# Minibinder edits against a phage gp6-like head-tail connector protein from Actinomycetes

Target sequence: MALLTLDEAKAQLNLTTVTHDVELQAYVDSITAMVEWYVGPVEPQSVTETVNGRRGTLCLTRIPVVSLTSFTPILTGGTALTVADVTVDPLTGVVRRKDGGTFCGGPWTAAYTAGRDAVPPTLNLAARMLIQHLWRTQQGPGRPGLGGADDFDVTQPVPGFGYAVPNRVLQLLQPYRLPPGVA

Starting binder: DEMKELYEKLKEKVSKVDDEYIKEVLENLGEAYEVYKKLGEKEMNKKYLSSNYERTLYNMERYIEKAESLQ

Folding the sequences together gives this model.
Amino acid sequence: MALLTLDEAKAQLNLTTVTHDVELQAYVDSITAMVEWYVGPVEPQSVTETVNGRRGTLCLTRIPVVSLTSFTPILTGGTALTVADVTVDPLTGVVRRKDGGTFCGGPWTAAYTAGRDAVPPTLNLAARMLIQHLWRTQQGPGRPGLGGADDFDVTQPVPGFGYAVPNRVLQLLQPYRLPPGVA
Amino acid sequence: DEMKELYEKLKEKVSKVDDEYIKEVLENLGEAYEVYKKLGEKEMNKKYLSSNYERTLYNMERYIEKAESLQ
Repeated sequence: MALLTLDEAKAQLNLTTVTHDVELQAYVDSITAMVEWYVGPVEPQSVTETVNGRRGTLCLTRIPVVSLTSFTPILTGGTALTVADVTVDPLTGVVRRKDGGTFCGGPWTAAYTAGRDAVPPTLNLAARMLIQHLWRTQQGPGRPGLGGADDFDVTQPVPGFGYAVPNRVLQLLQPYRLPPGVA
Repeated sequence: DEMKELYEKLKEKVSKVDDEYIKEVLENLGEAYEVYKKLGEKEMNKKYLSSNYERTLYNMERYIEKAESLQ
């Protein structure tokens, strides 16, 4: 399920024609990338990565975690690791064994699904507010660098985006922001 | 304090490489470390904070190894 569909964007802007569809889709894509920078993937995605154990834990890089698929030993003679024998904290990607044991005999290739099965309504609201903001400011003479900047005091969440994000949108994103401790 | 030892080791390894991404990683992990230095035992009993503490330790070791591979 997408963060913001083209139809939702058009509804937010009271547009009923196809005249602007290509441009609006570009805004939807840009907004989705910005939000995912803050909160992680909003749709399910398959991930594989190499992981090692560290005592009683190992950590998956892509979060939030939806489900685990497999752990495959990389080394000849490596230790089997079965998904049913572990738990994962979805918000941090921390994996522990259900028996309290350690993760010896790695590394493994971990296969798992990251992202979200459903878009939280709050994130969809943030996306709708942001597209309305960007659409209004783009219709004026103000483009980035030519007076198109609004007067909101915001931090740009992804390098290379040429627009400011309203503080109200950032407040809606904050509860879903990825935890500190790695990008 | 294990996190202190890992963070100091990470700083030392990162200082020996010229890689902008791993320098950004060091700063991010340093910010997390500053948070945990100030937390008391009561706050550390919350499941989210203890889980992210372990994630932070894990990532310090992960990036120590990465920095060593870049030398």

All structures here are computed, and each change in binding reflects how a structure prediction model scores the variant's interface, with nothing measured.

## Step 1: tyrosine in place of Leu6, glutamine in place of Tyr48

The edited binder is predicted to bind worse than its parent, the best design so far, which here is the starting one. Leu6 on helix 1 only grazes target Arg54 in the parent, and Tyr48 on helix 4 only brushes target Thr92 and Pro180. The variant cannot be placed confidently, so these faint contacts leave the loss unexplained.

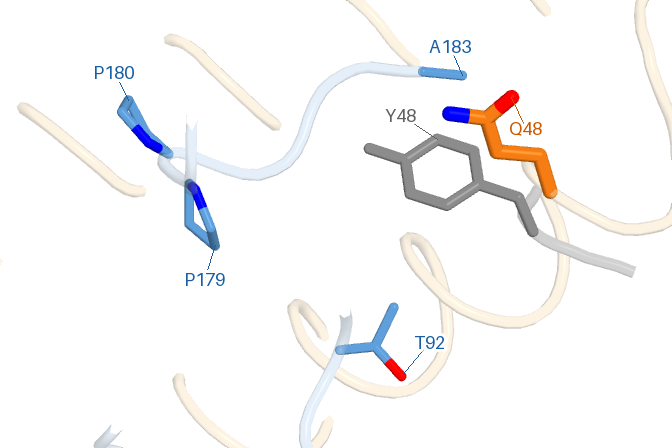
Glutamine in place of binder Tyr48 near target Thr92 and Pro180, with the old side chain gray, the new one orange and target residues blue. The close-ups each come from a single predicted structure, whose polar contacts are dashed; the description keeps to bonds found in a majority of the models.

## Step 2: isoleucine in place of Ser51, tyrosine in place of Glu54

This variant is inferior by the score, and the parent stays. On binder helix 4, Ser51 hydrogen-bonds to target Asp89 and Thr92, while Glu54 lightly touches target Arg54, Thr57 and Arg96. Isoleucine cannot make serine's bonds, and tyrosine removes a negative charge near arginines. Either could matter, but the new pose is too uncertain to tell.

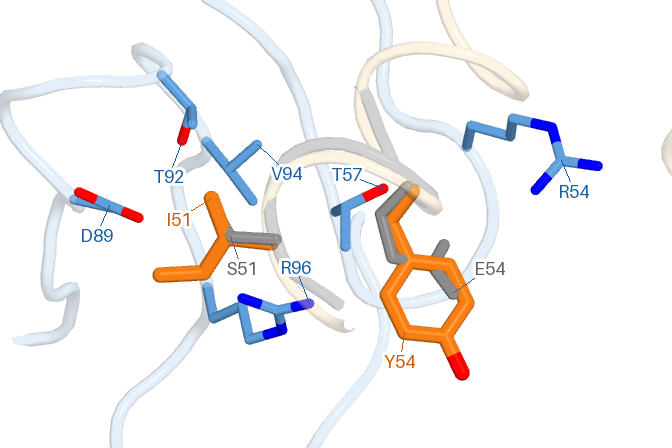
Isoleucine in place of Ser51 and tyrosine in place of Glu54, laid onto the parent's pose beside target Arg54, Asp89, Thr92 and Arg96.

## Step 3: histidine in place of Tyr48, threonine in place of Asn52

Predicted binding is about the same, so neither edit is kept. Binder His48 packs against target Leu91, while the shorter Thr52 gives up asparagine's packing on target Pro179 and its hydrogen bond to the Pro180 backbone. The gains and losses may cancel.

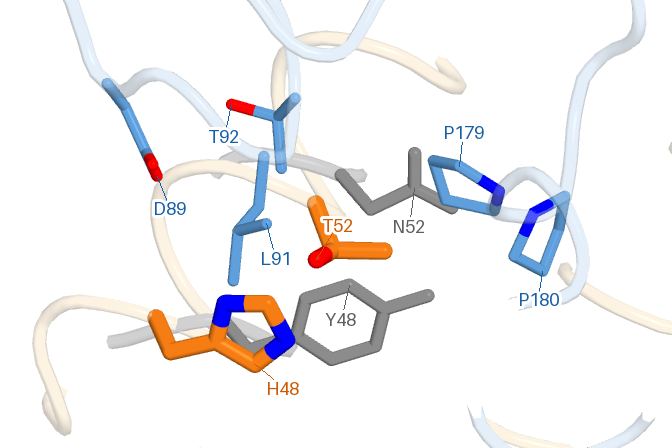
Histidine in place of Tyr48 and threonine in place of Asn52, near target Leu91, Thr92, Pro179 and Pro180.

## Step 4: arginine in place of Asn45, aspartate in place of Ser51

The result is expected to be a stronger binder and becomes the parent. Position 45, on binder helix 3, has no lasting target contact before or after. Binder Asp51 trades serine's hydrogen bonds for a salt bridge with target Arg96 and packs against target Thr92 and Val94. The bridge plausibly outweighs repulsion from nearby target Asp89, though the two edits are not tested apart.

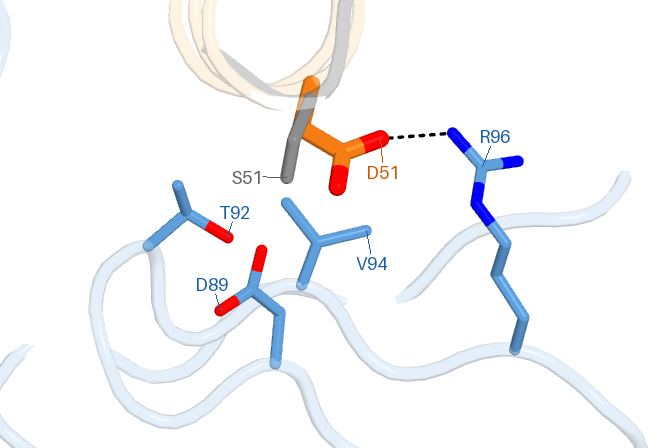
Aspartate in place of Ser51 among target Asp89, Thr92, Val94 and Arg96.

## Step 5: arginine in place of Val25, phenylalanine in place of Tyr58

This pair is superior by the score, and both edits carry forward. Arg25 on binder helix 2 just skims target Ala183, as valine does. Without its hydroxyl, the binder's ring at 58 loses a hydrogen bond to the backbone of target Asn52 and now rests on target Cys59 and Thr61. Binder Arg55 gains a bond to the target Leu60 backbone and packs on target Ile63. The plain ring may let helix 4 seat better, but Arg25 could also contribute.

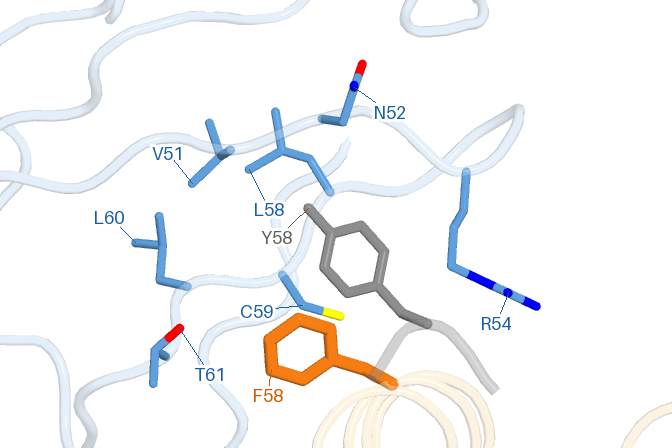
Phenylalanine in place of Tyr58 beside target Asn52, Arg54, Cys59 and Thr61.

## Step 6: methionine in place of Arg62, phenylalanine in place of Tyr63

Binding is predicted to be far worse, and the edits are dropped. Binder Arg62 packs on target Thr61 and hydrogen-bonds to the backbone of Ala183, the target's last residue. Methionine cannot donate such a bond and holds no steady contact. Binder Phe63 gains packing on target Gly181, so losing the arginine seems the likelier cause.

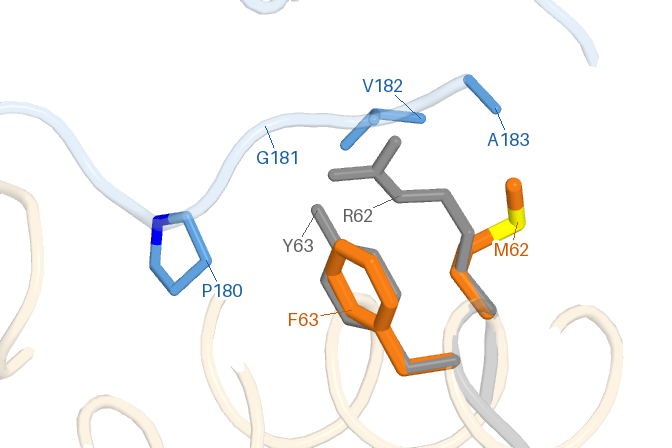
Methionine in place of Arg62 and phenylalanine in place of Tyr63, with the old binder laid onto the new pose near target Pro180 through Ala183.

## Step 7: leucine in place of Ala32, tyrosine in place of Phe58

A much weaker binder is expected, and the parent stands. The model finds no reliable pose. In the parent, Ala32 on helix 2 sits against target Pro180, where leucine may be too bulky. Tyrosine at binder position 58 is tolerated in the starting design, which casts more suspicion on leucine without settling the matter.

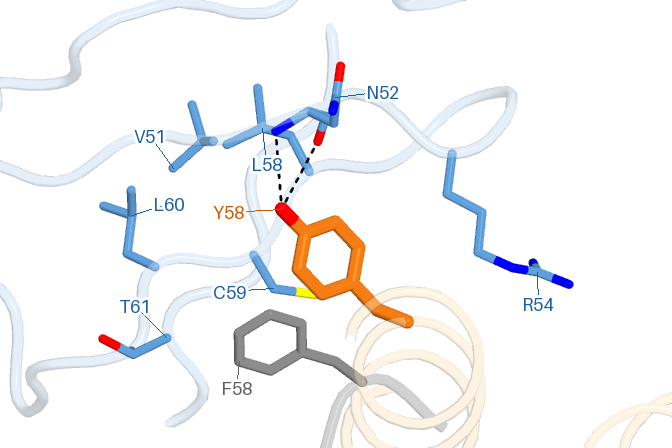
Tyrosine in place of Phe58 near target Asn52, Arg54, Cys59 and Thr61.

## Step 8: alanine in place of Leu10, glutamate in place of Asn28

The variant is about level with the parent by the score and is not adopted. Binder position 10 has no steady target contact either way. Binder Glu28 retains asparagine's hydrogen bond to the target Gly181 backbone but stops packing on Pro180. Binder Leu29 and Asn59 gain contacts with that proline, perhaps compensating.

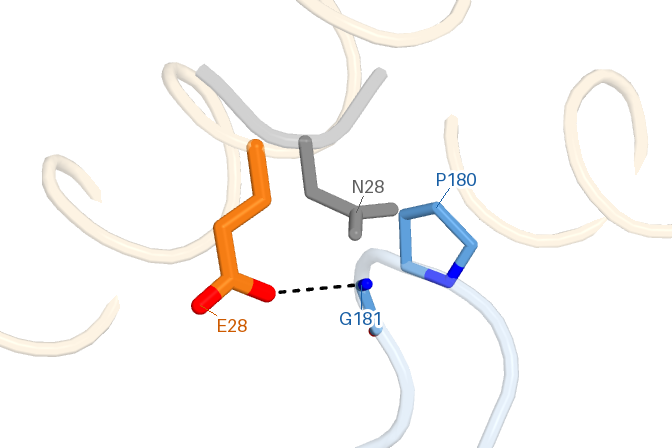
Glutamate in place of Asn28 beside target Pro180 and Gly181.

## Step 9: arginine in place of Glu2, glutamate in place of Asp51

These edits are predicted to weaken binding, so the parent is retained. Binder Glu51 preserves the salt bridge with target Arg96 and avoids the close approach to Asp89. Reversing the charge at binder position 2, however, removes the salt bridge with target Arg54. The pose shifts, and binder Asn28 leaves target Pro180 and Gly181. The charge reversal is the more plausible cause.

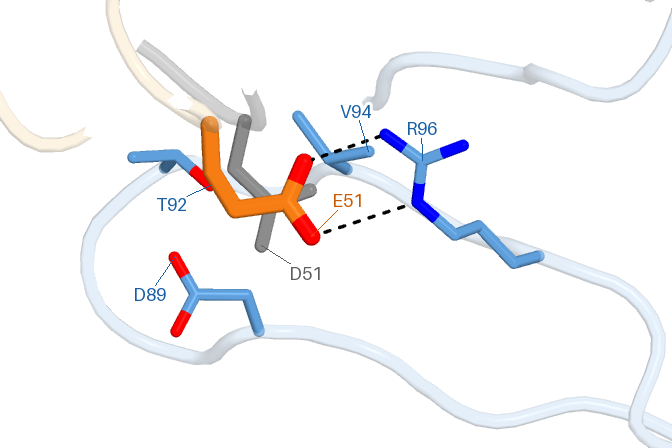
Glutamate in place of Asp51 among target Asp89, Thr92, Val94 and Arg96.

## Step 10: threonine in place of Asn28, isoleucine in place of Leu57

By the score this variant is far inferior, and it is set aside. Binder Ile57 packs on target Arg54 just as leucine does. Binder Thr28, shorter and branched, hardly reaches target Pro180 and Gly181, and the backbone hydrogen bond disappears. Binder Arg55 and Asn59 also lose their bonds to target Val182, suggesting a looser hold on the target's tail.

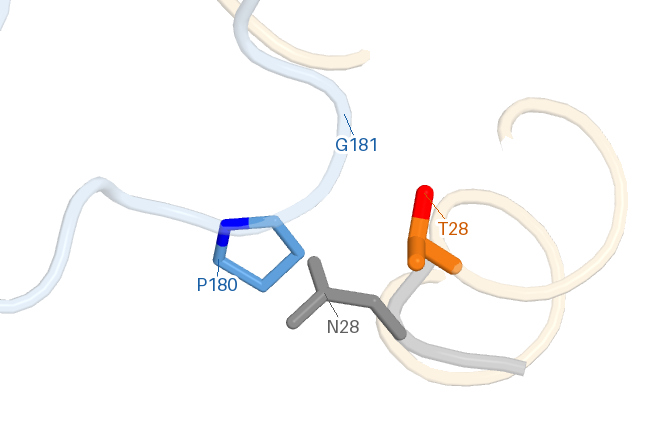
Threonine in place of Asn28 beside target Pro180 and Gly181.

## Step 11: glutamine in place of Thr56, tryptophan in place of Phe58

The design is predicted to bind far worse, leaving the parent unchanged. Binder Gln56 bonds to the target Pro180 backbone where threonine packs on Gly181. Binder Trp58 keeps target Cys59 but exchanges Thr61 for Arg54. Meanwhile binder Asn28, Arg55 and Asn59 lose hydrogen bonds to the target's tail. Either larger side chain could be disturbing the fit.

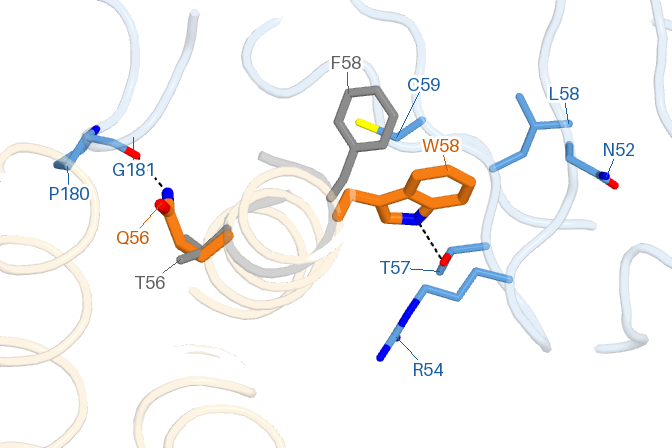
Glutamine in place of Thr56 and tryptophan in place of Phe58, near target Arg54, Cys59, Pro180 and Gly181.

## Step 12: glutamine in place of Asn28, lysine in place of Arg55

This is expected to be a far weaker binder and is discarded. The branched tip of binder Arg55 can donate hydrogen bonds in several directions, and the residue bonds to the backbone of target Leu60, Thr61, Thr92 and Val182. Lysine keeps the charge but holds only target Leu60 and Thr92. Binder Gln28 loses steady contact altogether, although the similarly long glutamate keeps its bond in step 8. Both losses may count.

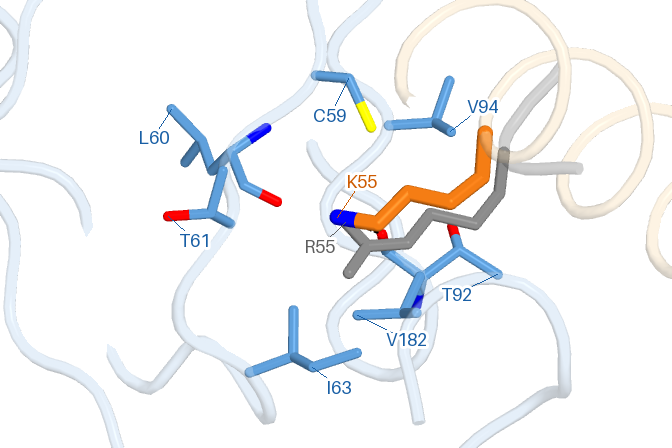
Lysine in place of Arg55 among target Leu60, Thr61, Ile63, Thr92 and Val182.

## Step 13: arginine in place of Glu2, methionine in place of Glu31

Predicted binding is much worse, and neither edit survives. Binder Arg2 again forfeits the salt bridge with target Arg54, and Met31 loses glutamate's packing on target Pro180. As in step 9, the pose moves and binder Asn28 lets go of the target's tail. The repeated pattern implicates the charge reversal, though both steps include a second edit.

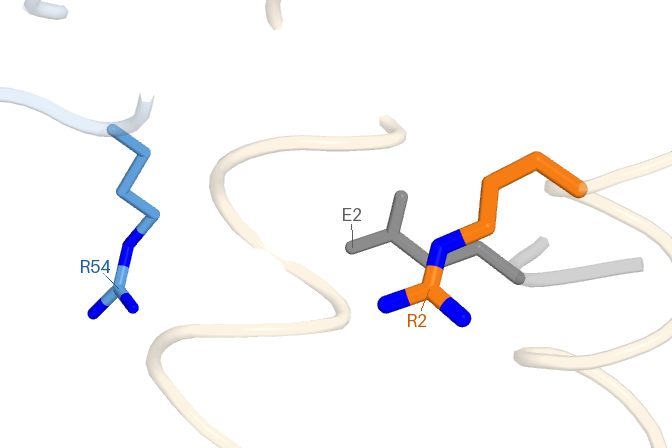
Arginine in place of Glu2 near target Arg54.

## Step 14: tyrosine in place of Glu24, asparagine in place of Tyr63

The variant is predicted to bind better and takes over as the parent. Glu24 on binder helix 2 scarcely meets target Trp37. Tyrosine packs against target Trp37, Val158 and Pro159 and hydrogen-bonds to Arg177, an arrangement suited to a nonpolar ring with a polar tip. Binder Tyr21 also settles onto target Pro159 and Gly160. On helix 4, Asn63 replaces a glancing contact with target Ala183 by a bond to the Gly181 backbone. Both edits may help.

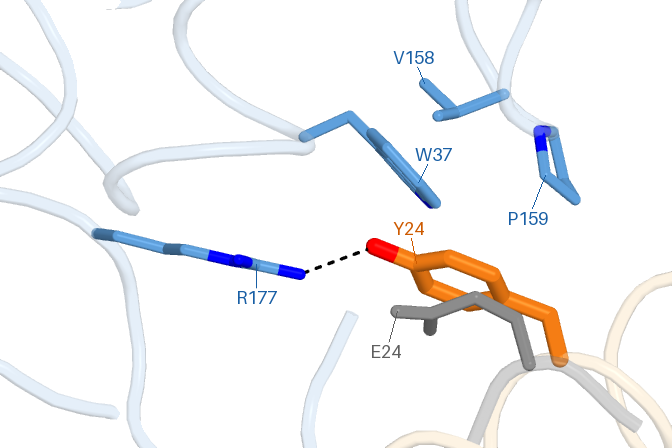
Tyrosine in place of Glu24 among target Trp37, Val158, Pro159 and Arg177.

## Step 15: proline in place of Glu20, leucine in place of Asn52

The pair is inferior by the score and is not carried forward. Binder Leu52 packs on target Thr92 and Pro179, improving on asparagine's faint contact. But binder Pro20 loses glutamate's packing on target Pro159, Tyr21 leaves target Pro159 and Gly160, and Tyr24 leaves target Val158. Proline's rigid backbone may disturb the start of helix 2, or leucine may shift the binder.

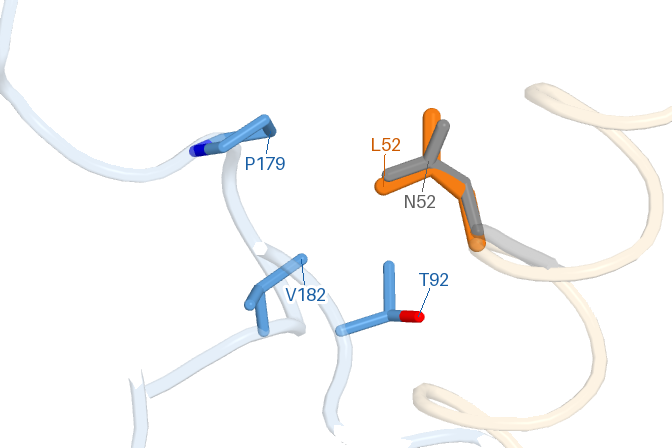
Leucine in place of Asn52 near target Thr92, Pro179 and Val182.

## Step 16: isoleucine in place of Tyr21, leucine in place of Asn52

Far weaker binding is expected, so the parent remains. Binder Tyr21 packs on target Trp37, Pro159 and Gly160 and bonds to the Gly160 backbone. Isoleucine, lacking both ring and hydroxyl, keeps only Pro159. Binder Leu52 packs on target Thr92, and binder Tyr24 again loses target Val158. Leucine may cost something in both steps, while the larger drop here suggests that Tyr21 matters.

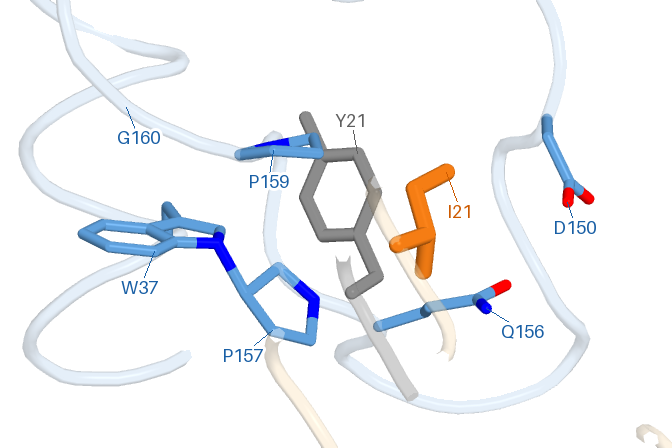
Isoleucine in place of Tyr21 beside target Trp37, Pro159 and Gly160.

## Step 17: leucine in place of Asn59, tyrosine in place of Asn63

This variant is far inferior by the score and is rejected. Binder Asn59 and Asn63 hydrogen-bond to the backbone of target Pro180 and Gly181, respectively. Their replacements lose those bonds and only brush the target. The pose shifts, and binder Tyr21 leaves target Pro159 and Gly160. New bonds from binder Asn28 and Glu31 to target Arg177 apparently cannot compensate.

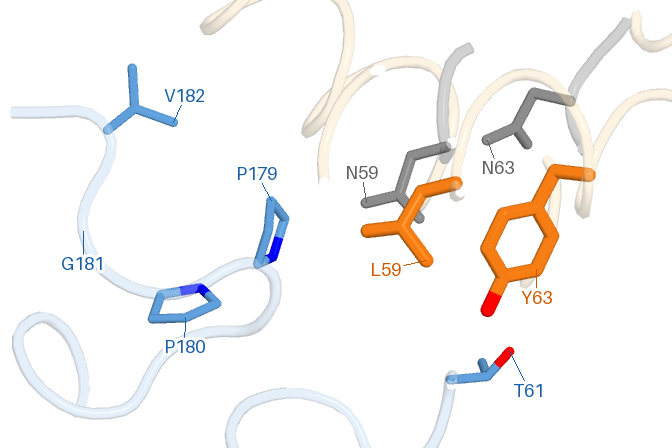
Leucine in place of Asn59 and tyrosine in place of Asn63, near target Thr61 and Pro179 through Val182.

## The final design and what the target favors

The best design comes from step 14 and combines the edits of steps 4, 5 and 14. Its interface is modelled with confidence, and it is predicted to bind far better than the starting binder.

Final binder: DEMKELYEKLKEKVSKVDDEYIKYRLENLGEAYEVYKKLGEKEMRKKYLSDNYERTLFNMERNIEKAESLQ

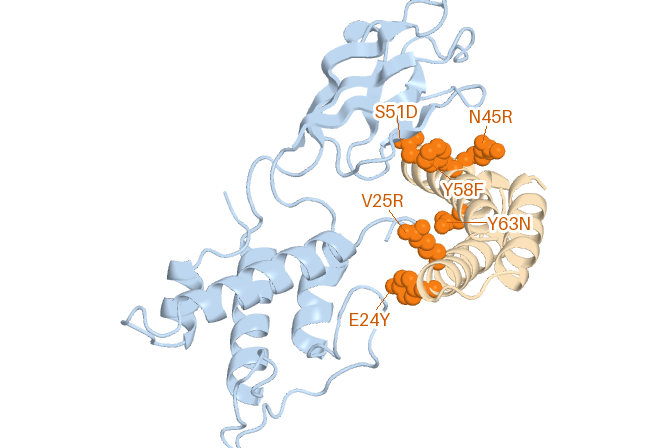
The final complex, with the target pale blue, the binder pale orange and side chains that differ from the start as orange spheres.

Because the edits come in pairs, preferences at single positions are inferences. On binder helix 2, the predictions favor tyrosines at 21 and 24 against target Trp37 and the loop around Pro159, with a small alanine at 32 against target Pro180. The target's tail appears to want backbone hydrogen bonds, supplied by binder asparagines at 28, 59 and 63, with glutamate tolerated at 28.

On binder helix 4, they favor arginine at 55 to reach the target backbone around Leu60 and Thr92, phenylalanine at 58 against target Cys59, and arginine at 62 against target Thr61. Acidic side chains suit the target's arginines, with binder Glu2 and Glu61 facing target Arg54 and binder Asp51 facing target Arg96.

The predictions argue against a positive charge at binder position 2, extra bulk at 32 or 58, leucine at 52, and replacements that give up the hydrogen bonds of the binder's Tyr21, Arg55 or tail-binding asparagines.